# Fitting a nanobody to a greasy patch among charges

How can a binder cover a hydrophobic patch without stranding the charged groups around it? That is the problem at this site on UPF0102 protein J4N36_01085, from a Chloroflexota bacterium, where a helix, strands and loops place nonpolar side chains beside glutamates and arginines. All structures and outcomes here are predictions from a structural model, plausible but untested by experiment.

Target sequence: MARDNGRRALGELGERLAGEHLKAKGYRIRERNFRTAAGEIDIVAEAGGVLAFVEVKCRRGSSMGTAAESLSPAKQRRMVEMAEAYGQAREDLPEQWRIDLIATDFESDGRLASLVHYENAVTADV

Starting nanobody: DVQLQASGGGSVQAGGSLRLSCVASQNISTFSFLGWYRQVPGSQRERVALIFGNFPIYAGSVEGRFTISRDNAKNSIYLQMNNLKPEDSAVYYCRATYRRVYWGQGTQVTVSS

Structure prediction before any mutation:
């Protein structure tokens, strides 16, 4: 219970910090926690003709490595499916769509150690 | 409005190949999603293949046999269908998302044993 509650609280903090980061970069938050039967997108935001579908990863206790690499193949597929579903329900969306990752790493005491925004986290290899 | 024109359907024997084409009425380089769906009578359309930018996803039943691709210079998307099976028989629809969803007309694929 305490661990599960603390993990949920950390995730909520990470998503809040990700949203603040996006706003500071000039994004408008369109939606949080968009859900369908296929899954959930943490943040949907837009700026300058771009619609960004953002996954937020949160880690605690990491001492040195970066919090994020590329999204797993399964997560990439799920994010693409969710972005498609988002478009089905809406019109007049921005022309360019992007799937991003924001990685938040926290110290064991809960302080934010880093926040890194990876644009275009779903790409085909060259 | 985006117009999508699908072609390339036909009849083939099981194990054969077909290539579907879909030509858009405008430049597709900015389209968020391009894809192929299929439908048999009495069922809902199902996703066959979808490409986001250059990242493709496939239905499990066609993975390894079908390949989606795009040619931005020709405003076209393609579905290469290899090792066709009778259960692949359906009407195939191309789809594009550009600010909203657009559908092409269907092209019939019939695979006989």
């Amino acid at each position: 219970m305490a661990r599960d509650n603390g993990r949920r609280a950390l995730g909520e903090l990470g998503e809040r910090l990700a949203g603040e980061h996006l706003k500071a970069k000039g994004y408008r938050i369109r939606e949080r926690n968009f859900r369908t039967a296929a899954g959930e997108i943490d943040i949907v935001a837009e700026a300058g003709g771009v619609l960004a579908f953002v996954e937020v990863k949160c880690r605690r206790g990491s001492s040195m490595g970066t919090a994020a690499e590329s999204l797993s193949p399964a997560k990439q597929r799920r994010m693409v499916e969710m972005a498609e579903a988002y478009g089905q329900a809406r019109e007049d969306l921005p022309e360019q769509w992007r799937i991003d990752l924001i990685a938040t790493d926290f110290e064991s005491d809960g302080r934010l150690a880093s926040l890194v925004h990876y644009e275009n986290a779903v790409t085909a290899d060259v | 409005d985006v117009q999508l024109q699908a072609s390339g359907g036909g009849s083939v024997q099981a194990g054969g190949s077909l290539r579907l084409s879909c030509v858009a009425s405008q430049n597709i380089s900015t389209f968020s999603f391009l894809g192929w769906y299929r439908q048999v009578p009495g069922s809902q359309r199902e996703r066959v293949a979808l490409i986001f930018g250059n990242f493709p996803i496939y239905a499990g039943s066609v993975e390894g046999r079908f390949t989606i691709s795009r040619d931005n210079a020709k405003n076209s998307i393609y579905l290469q269908m290899n090792n066709l099976k009778p259960e692949d028989s359906a009407v195939y629809y191309c789809r594009a998302t550009y600010r909203r969803v657009y559908w092409g007309q269907g092209t019939q694929v019939t695979v006989s044993s």

Residues are numbered sequentially along each chain, without an antibody numbering scheme. At the start, the nanobody's CDR1 and CDR2 loops cover the target's Val80 and Trp97, its CDR3 meets Glu95, and its framework reaches Glu81 and Glu84. Each mutant is made from, and compared with, the best design so far.

## 1. What does S32P do in CDR1?

The mutant is predicted to bind better and becomes the best design so far. Proline gives up serine's hydrogen bond to the target's Glu95 backbone but stays against Trp97, while the binder's Phe55 gains contact with the target's Ala124. The ring may steady the loop and offer tryptophan a nonpolar partner.

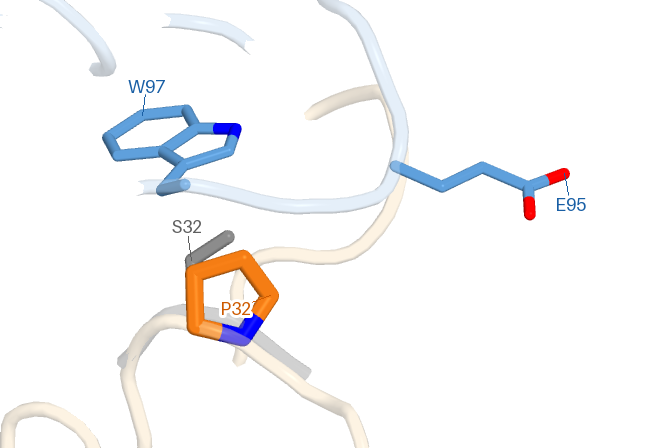
S32P beside the target's Glu95 and Trp97, with the old side chain gray, the new one orange and target residues blue. These views use one predicted model apiece and draw its polar contacts as dashes; the description keeps to bonds found in a majority of the models.

## 2. How does Y98R fare in CDR3?

Predicted affinity is lower. Arginine trades tyrosine's hydrogen bond to the target's Glu95 for a salt bridge. However, the binder's Arg95 stops nestling against the target's Glu84, Thr97 leaves Trp97, and Arg99 loses its backbone hydrogen bond to Leu93. The new charge pair apparently cannot repay those losses.

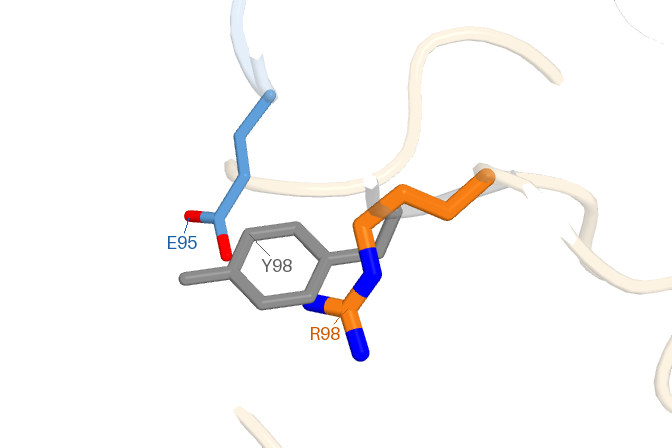
Y98R with the target's Glu95.

## 3. What follows from P32W/F55T/I57F/V101L?

The modelled interaction gets far weaker, and the binder has no reliable placement. The edits span all three CDRs, enlarging the residue beside the target's Trp97 and reshaping the pair that covered Val80. No single edit can be blamed.

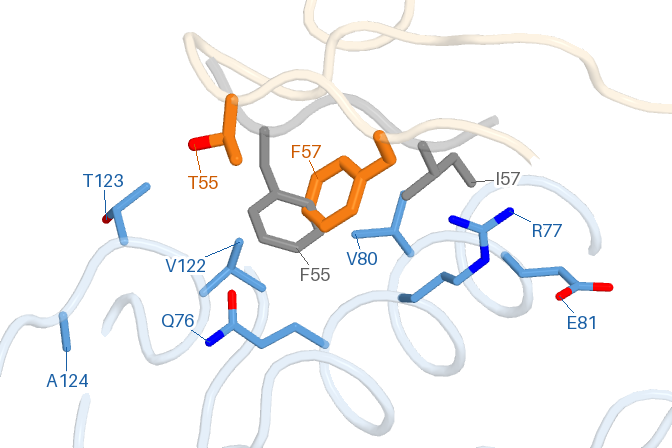
F55T and I57F near the target's Arg77, Val80 and Val122.

## 4. Where does F33Y/L50V/F52I/R99G lead?

This mutant is predicted to bind much worse, and its position is uncertain. The binder's Phe33 and Phe52 both covered the target's Val80 and Trp97. Altering them, shortening Leu50 and removing Arg99's salt bridge to the target's Glu95 could each contribute.

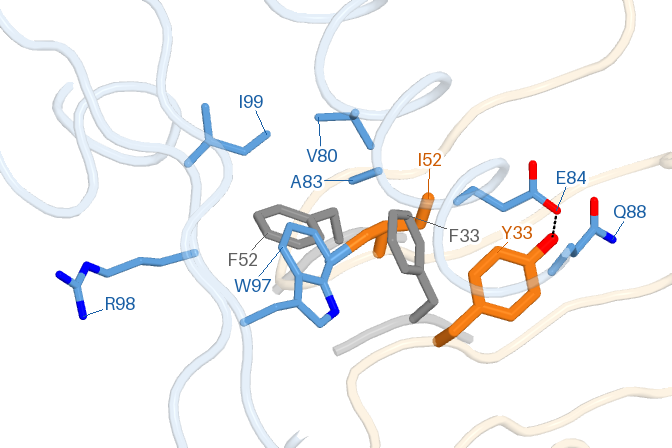
F33Y and F52I near the target's Val80, Glu84 and Trp97.

## 5. What about F33G/F55L/T97K/R99Y?

The set is predicted to destabilize the complex severely, leaving no trustworthy structure. It strips the binder of two rings that met the target's Val80, introduces a charge where threonine touched Trp97, and removes one that paired with Glu95. These effects cannot be separated.

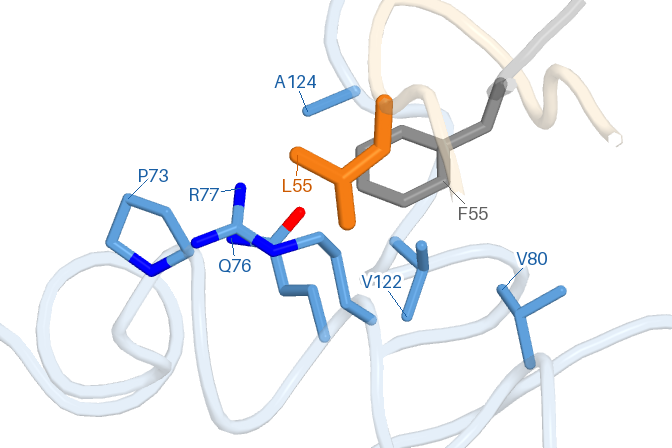
F55L near the target's Gln76, Val80 and Val122.

## 6. How does L50V/Y98R/R99A/V101T compare?

It is predicted to bind worse. The binder's Arg98 forms a salt bridge with the target's Glu95, but Ala99 only grazes that residue and Leu93. Val50 hardly reaches the target's Glu84, and Thr101 loses valine's faint contact with Gly87 and Gln88. Shorter side chains may leave gaps, though Y98R is already unfavorable alone.

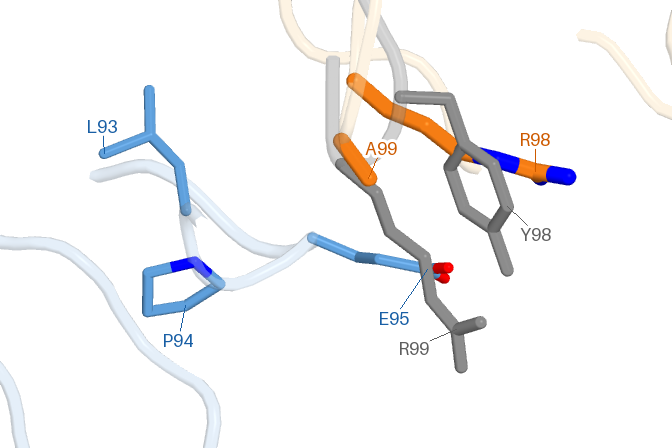
R99A and Y98R beside the target's Leu93, Pro94 and Glu95.

## 7. What happens with F52K/Y98H/R99K/V101T?

Predicted affinity is far lower, with no dependable binding arrangement. In CDR2, lysine replaces a ring that lay against the target's Val80, Trp97, Arg98 and Ile99. Burying a charge there would probably be costly, but the CDR3 edits may matter too.

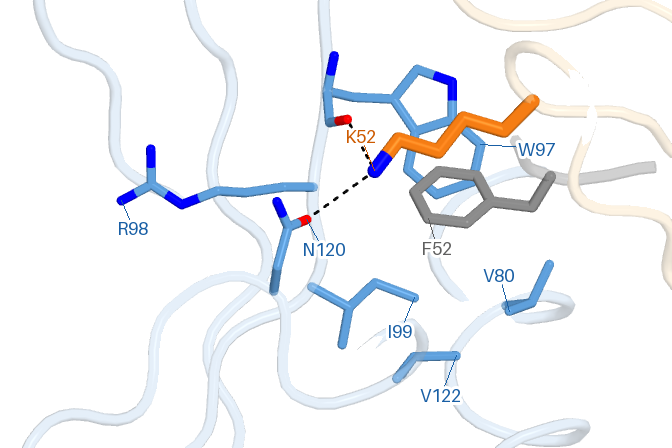
F52K near the target's Val80, Trp97 and Ile99.

## 8. What comes of F33Y/L50F/N54S/Y98S?

The modelled interaction weakens greatly, and the binder finds no clear seat. A hydroxyl at position 33 and a ring at 50 could crowd the target's Glu84, while Ser98 may be too short for Glu95. None is tested alone.

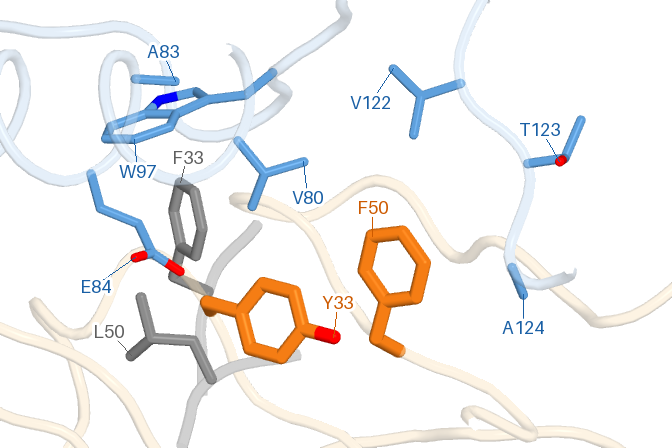
F33Y and L50F near the target's Val80, Ala83 and Glu84.

## 9. What does F55Y do in CDR2?

Predicted affinity is about the same, so Phe55 stays. Tyrosine keeps contact with the target's Gln76, Val80 and Val122, adds contact with Arg77 and a hydrogen bond to its backbone, and leaves Ala124. The gains and the loss seem to cancel.

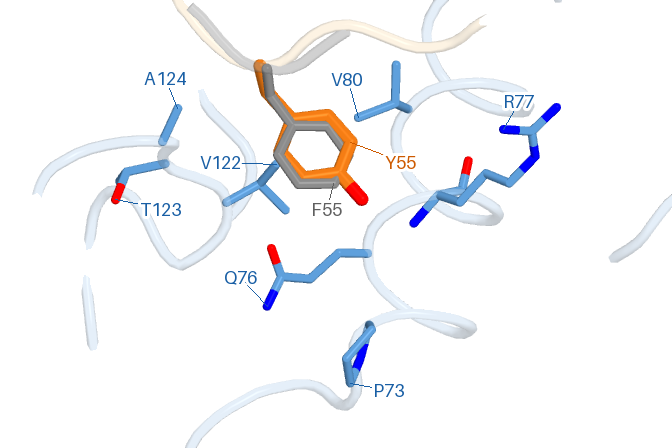
F55Y among the target's Gln76, Arg77, Val80 and Val122.

## 10. How does P32M fare in CDR1?

This edit is predicted to destabilize the complex. Methionine reaches beyond the target's Trp97 to Gln96 and Val126, yet the binder's Phe55 loses Ala124 and its Arg99 loses the backbone bond to Leu93. A longer side chain may nudge the other loops out of place.

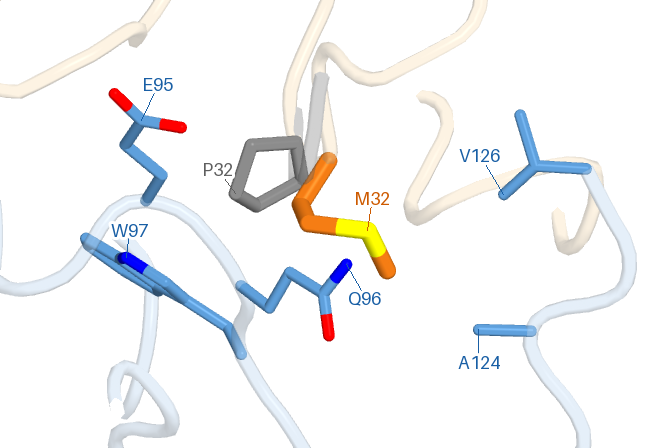
P32M beside the target's Gln96, Trp97 and Val126.

## 11. What follows from N54D in CDR2?

The modelled interaction is essentially unchanged, and the edit is not kept. Asparagine has no lasting target contact, and aspartate merely brushes the target's Ala124. The binder's Arg99 again loses its backbone bond to the target's Leu93, which suggests that this bond is dispensable.

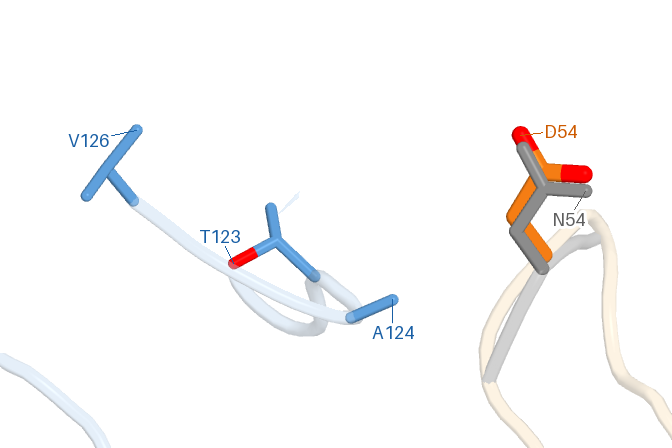
N54D near the target's Thr123, Ala124 and Val126.

## 12. Where does F55W lead in CDR2?

The mutant is predicted to bind far worse. Tryptophan touches the same target residues as phenylalanine, namely Gln76, Val80, Val122 and Ala124, so the contacts do not explain the drop. Its larger double ring may simply fit poorly.

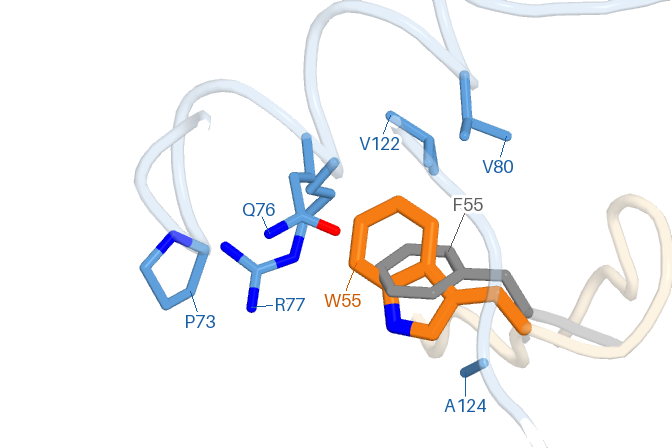
F55W among the target's Gln76, Val80, Val122 and Ala124.

## 13. What about T30S/F33V/F55E/Y98R?

Predicted affinity is much lower, and the binder cannot be placed with confidence. Its positions 33 and 55 lose rings that covered the target's Val80, and the latter gains a charge. Either could hurt, as could Y98R, whereas the binder's Thr30 only skimmed the target's Glu95.

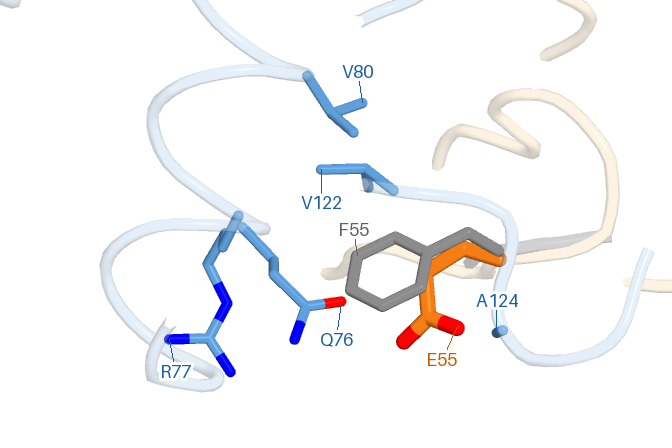
F55E laid onto the earlier design's pose, near the target's Arg77, Val80 and Val122.

## 14. What does I57F do in CDR2?

On its own, it is predicted to destabilize the complex greatly, leaving the geometry unresolved. Isoleucine rested against Arg77, Val80 and Glu81 on the target's helix. A broad, rigid ring probably does not fit there.

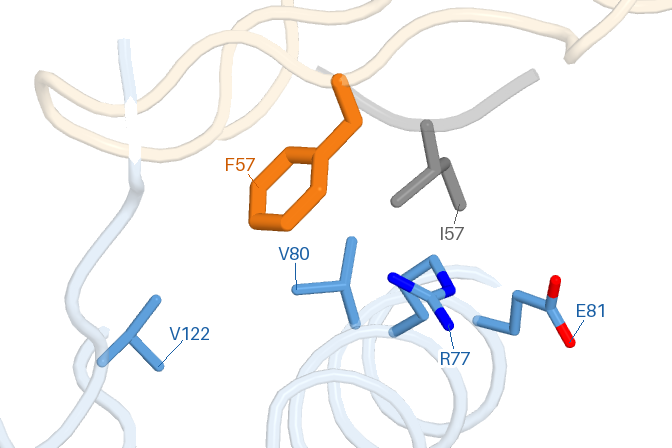
I57F near the target's Arg77, Val80 and Glu81.

## 15. How does F33V/L50K/N54M/R99V compare?

The modelled interaction becomes much weaker, with no credible pose. Lys50 might have paired with the target's Glu84, but the binder also loses Phe33's ring against Trp97 and Arg99's salt bridge to Glu95. The cause stays open.

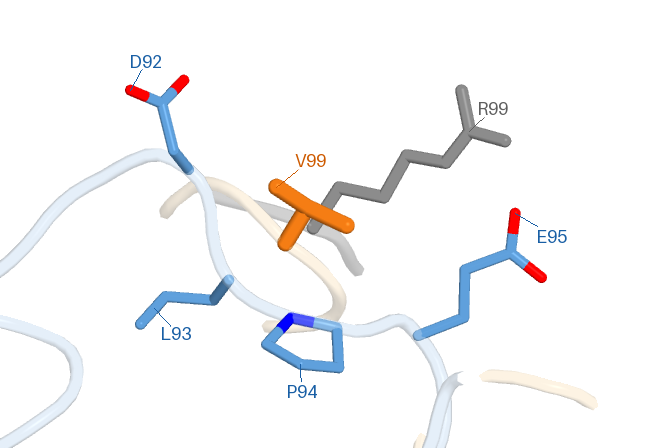
R99V laid onto the earlier design's pose, near the target's Leu93 and Glu95.

## 16. What happens with F52M in CDR2?

The mutant is predicted to bind much worse, and no reliable complex emerges. Phenylalanine spanned the target's helix at Val80 and its strand from Trp97 to Ile99. Methionine is also nonpolar, so the ring's flat, rigid shape probably matters.

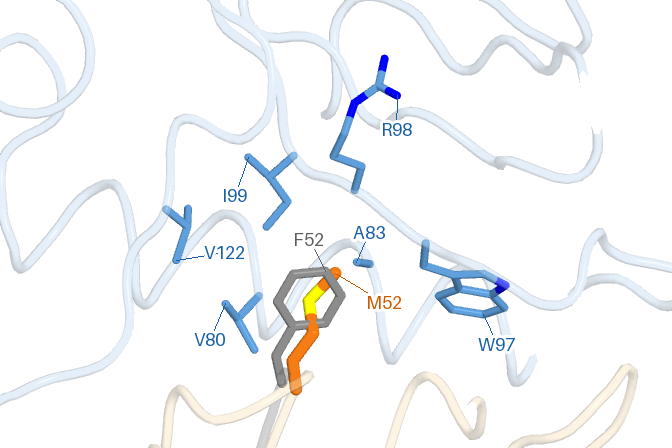
F52M near the target's Val80, Trp97, Arg98 and Ile99.

## 17. What comes of P32L in CDR1?

Predicted affinity is far lower. Leucine keeps the target's Trp97 and adds Gln96, but the binder's Phe33 loses Val80, Phe52 loses Arg98, and Phe55 swaps Ala124 for Arg77. Branched bulk may displace these rings more than flexible methionine does.

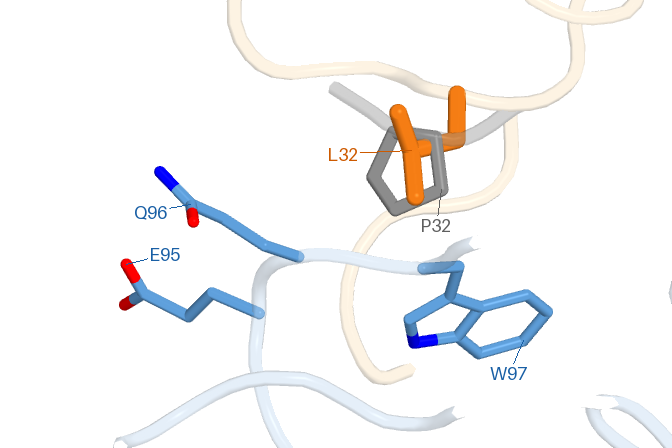
P32L beside the target's Glu95, Gln96 and Trp97.

## 18. How does G53N/N54D/F55Y/I57L fare in CDR2?

This mutant is predicted to bind better and is carried forward. Asn53 hydrogen-bonds to the target's Trp97 backbone, where glycine made no lasting contact, and Asp54 brushes Ala124. Tyr55 trades the target's Ala124 for Arg77, and Leu57 keeps isoleucine's partners. The binder's Arg47 and Arg95 fit less closely against the target's Glu81 and Glu84, respectively.

Since N54D and F55Y each change little alone, the new hydrogen bond is an attractive explanation, but neither G53N nor I57L is isolated.

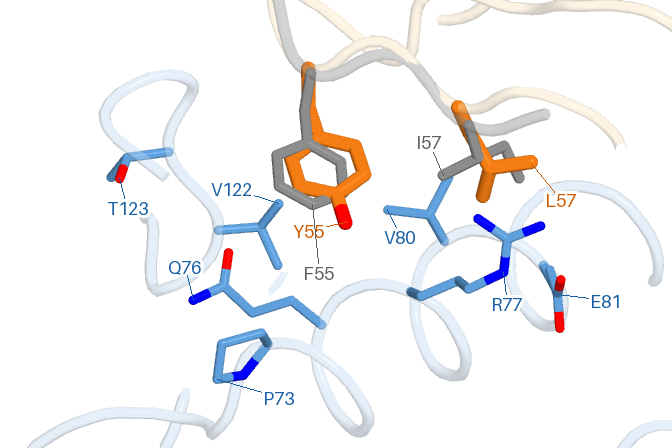
F55Y and I57L beside the target's Arg77, Val80, Glu81 and Val122.

## What does this target want from a binder?

The best design overall carries S32P/G53N/N54D/F55Y/I57L and is predicted to bind far better than the starting nanobody.

Final sequence: DVQLQASGGGSVQAGGSLRLSCVASQNISTFPFLGWYRQVPGSQRERVALIFNDYPLYAGSVEGRFTISRDNAKNSIYLQMNNLKPEDSAVYYCRATYRRVYWGQGTQVTVSS

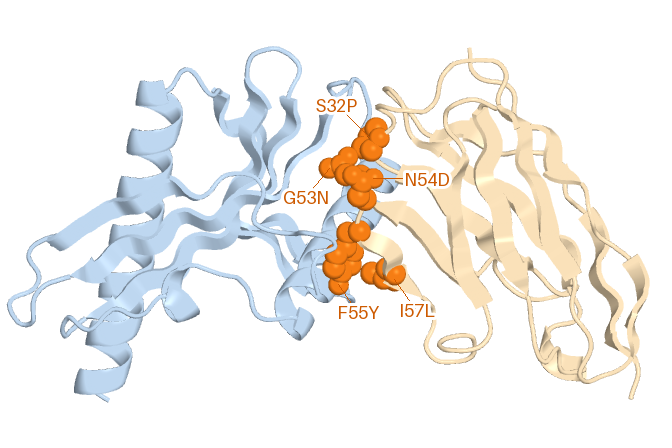
The final complex, with the target pale blue, the binder pale orange and side chains that differ from the start as orange spheres.

The predictions favor a closely fitted nonpolar cover over the target's Val80 and Trp97. On the binder, that means compact proline at 32, phenylalanine at 52, phenylalanine or tyrosine at 55, and isoleucine or leucine at 57. Phe33 also spans this patch, although it is only ever changed alongside other residues.

Around that core, the favored design supplies polar partners. Its Asn53 bonds to the target's Trp97 backbone, and Tyr98 and Arg99 hold the target's Glu95. From the framework, Tyr37 hydrogen-bonds to the target's Glu84, and Arg47 forms salt bridges with Glu81 and Glu84.

The predictions argue against methionine or leucine at binder position 32, methionine at 52, tryptophan at 55, phenylalanine at 57 and arginine at 98. At this site, an extra contact or charge pair seems worth little if it unsettles the residues already in place.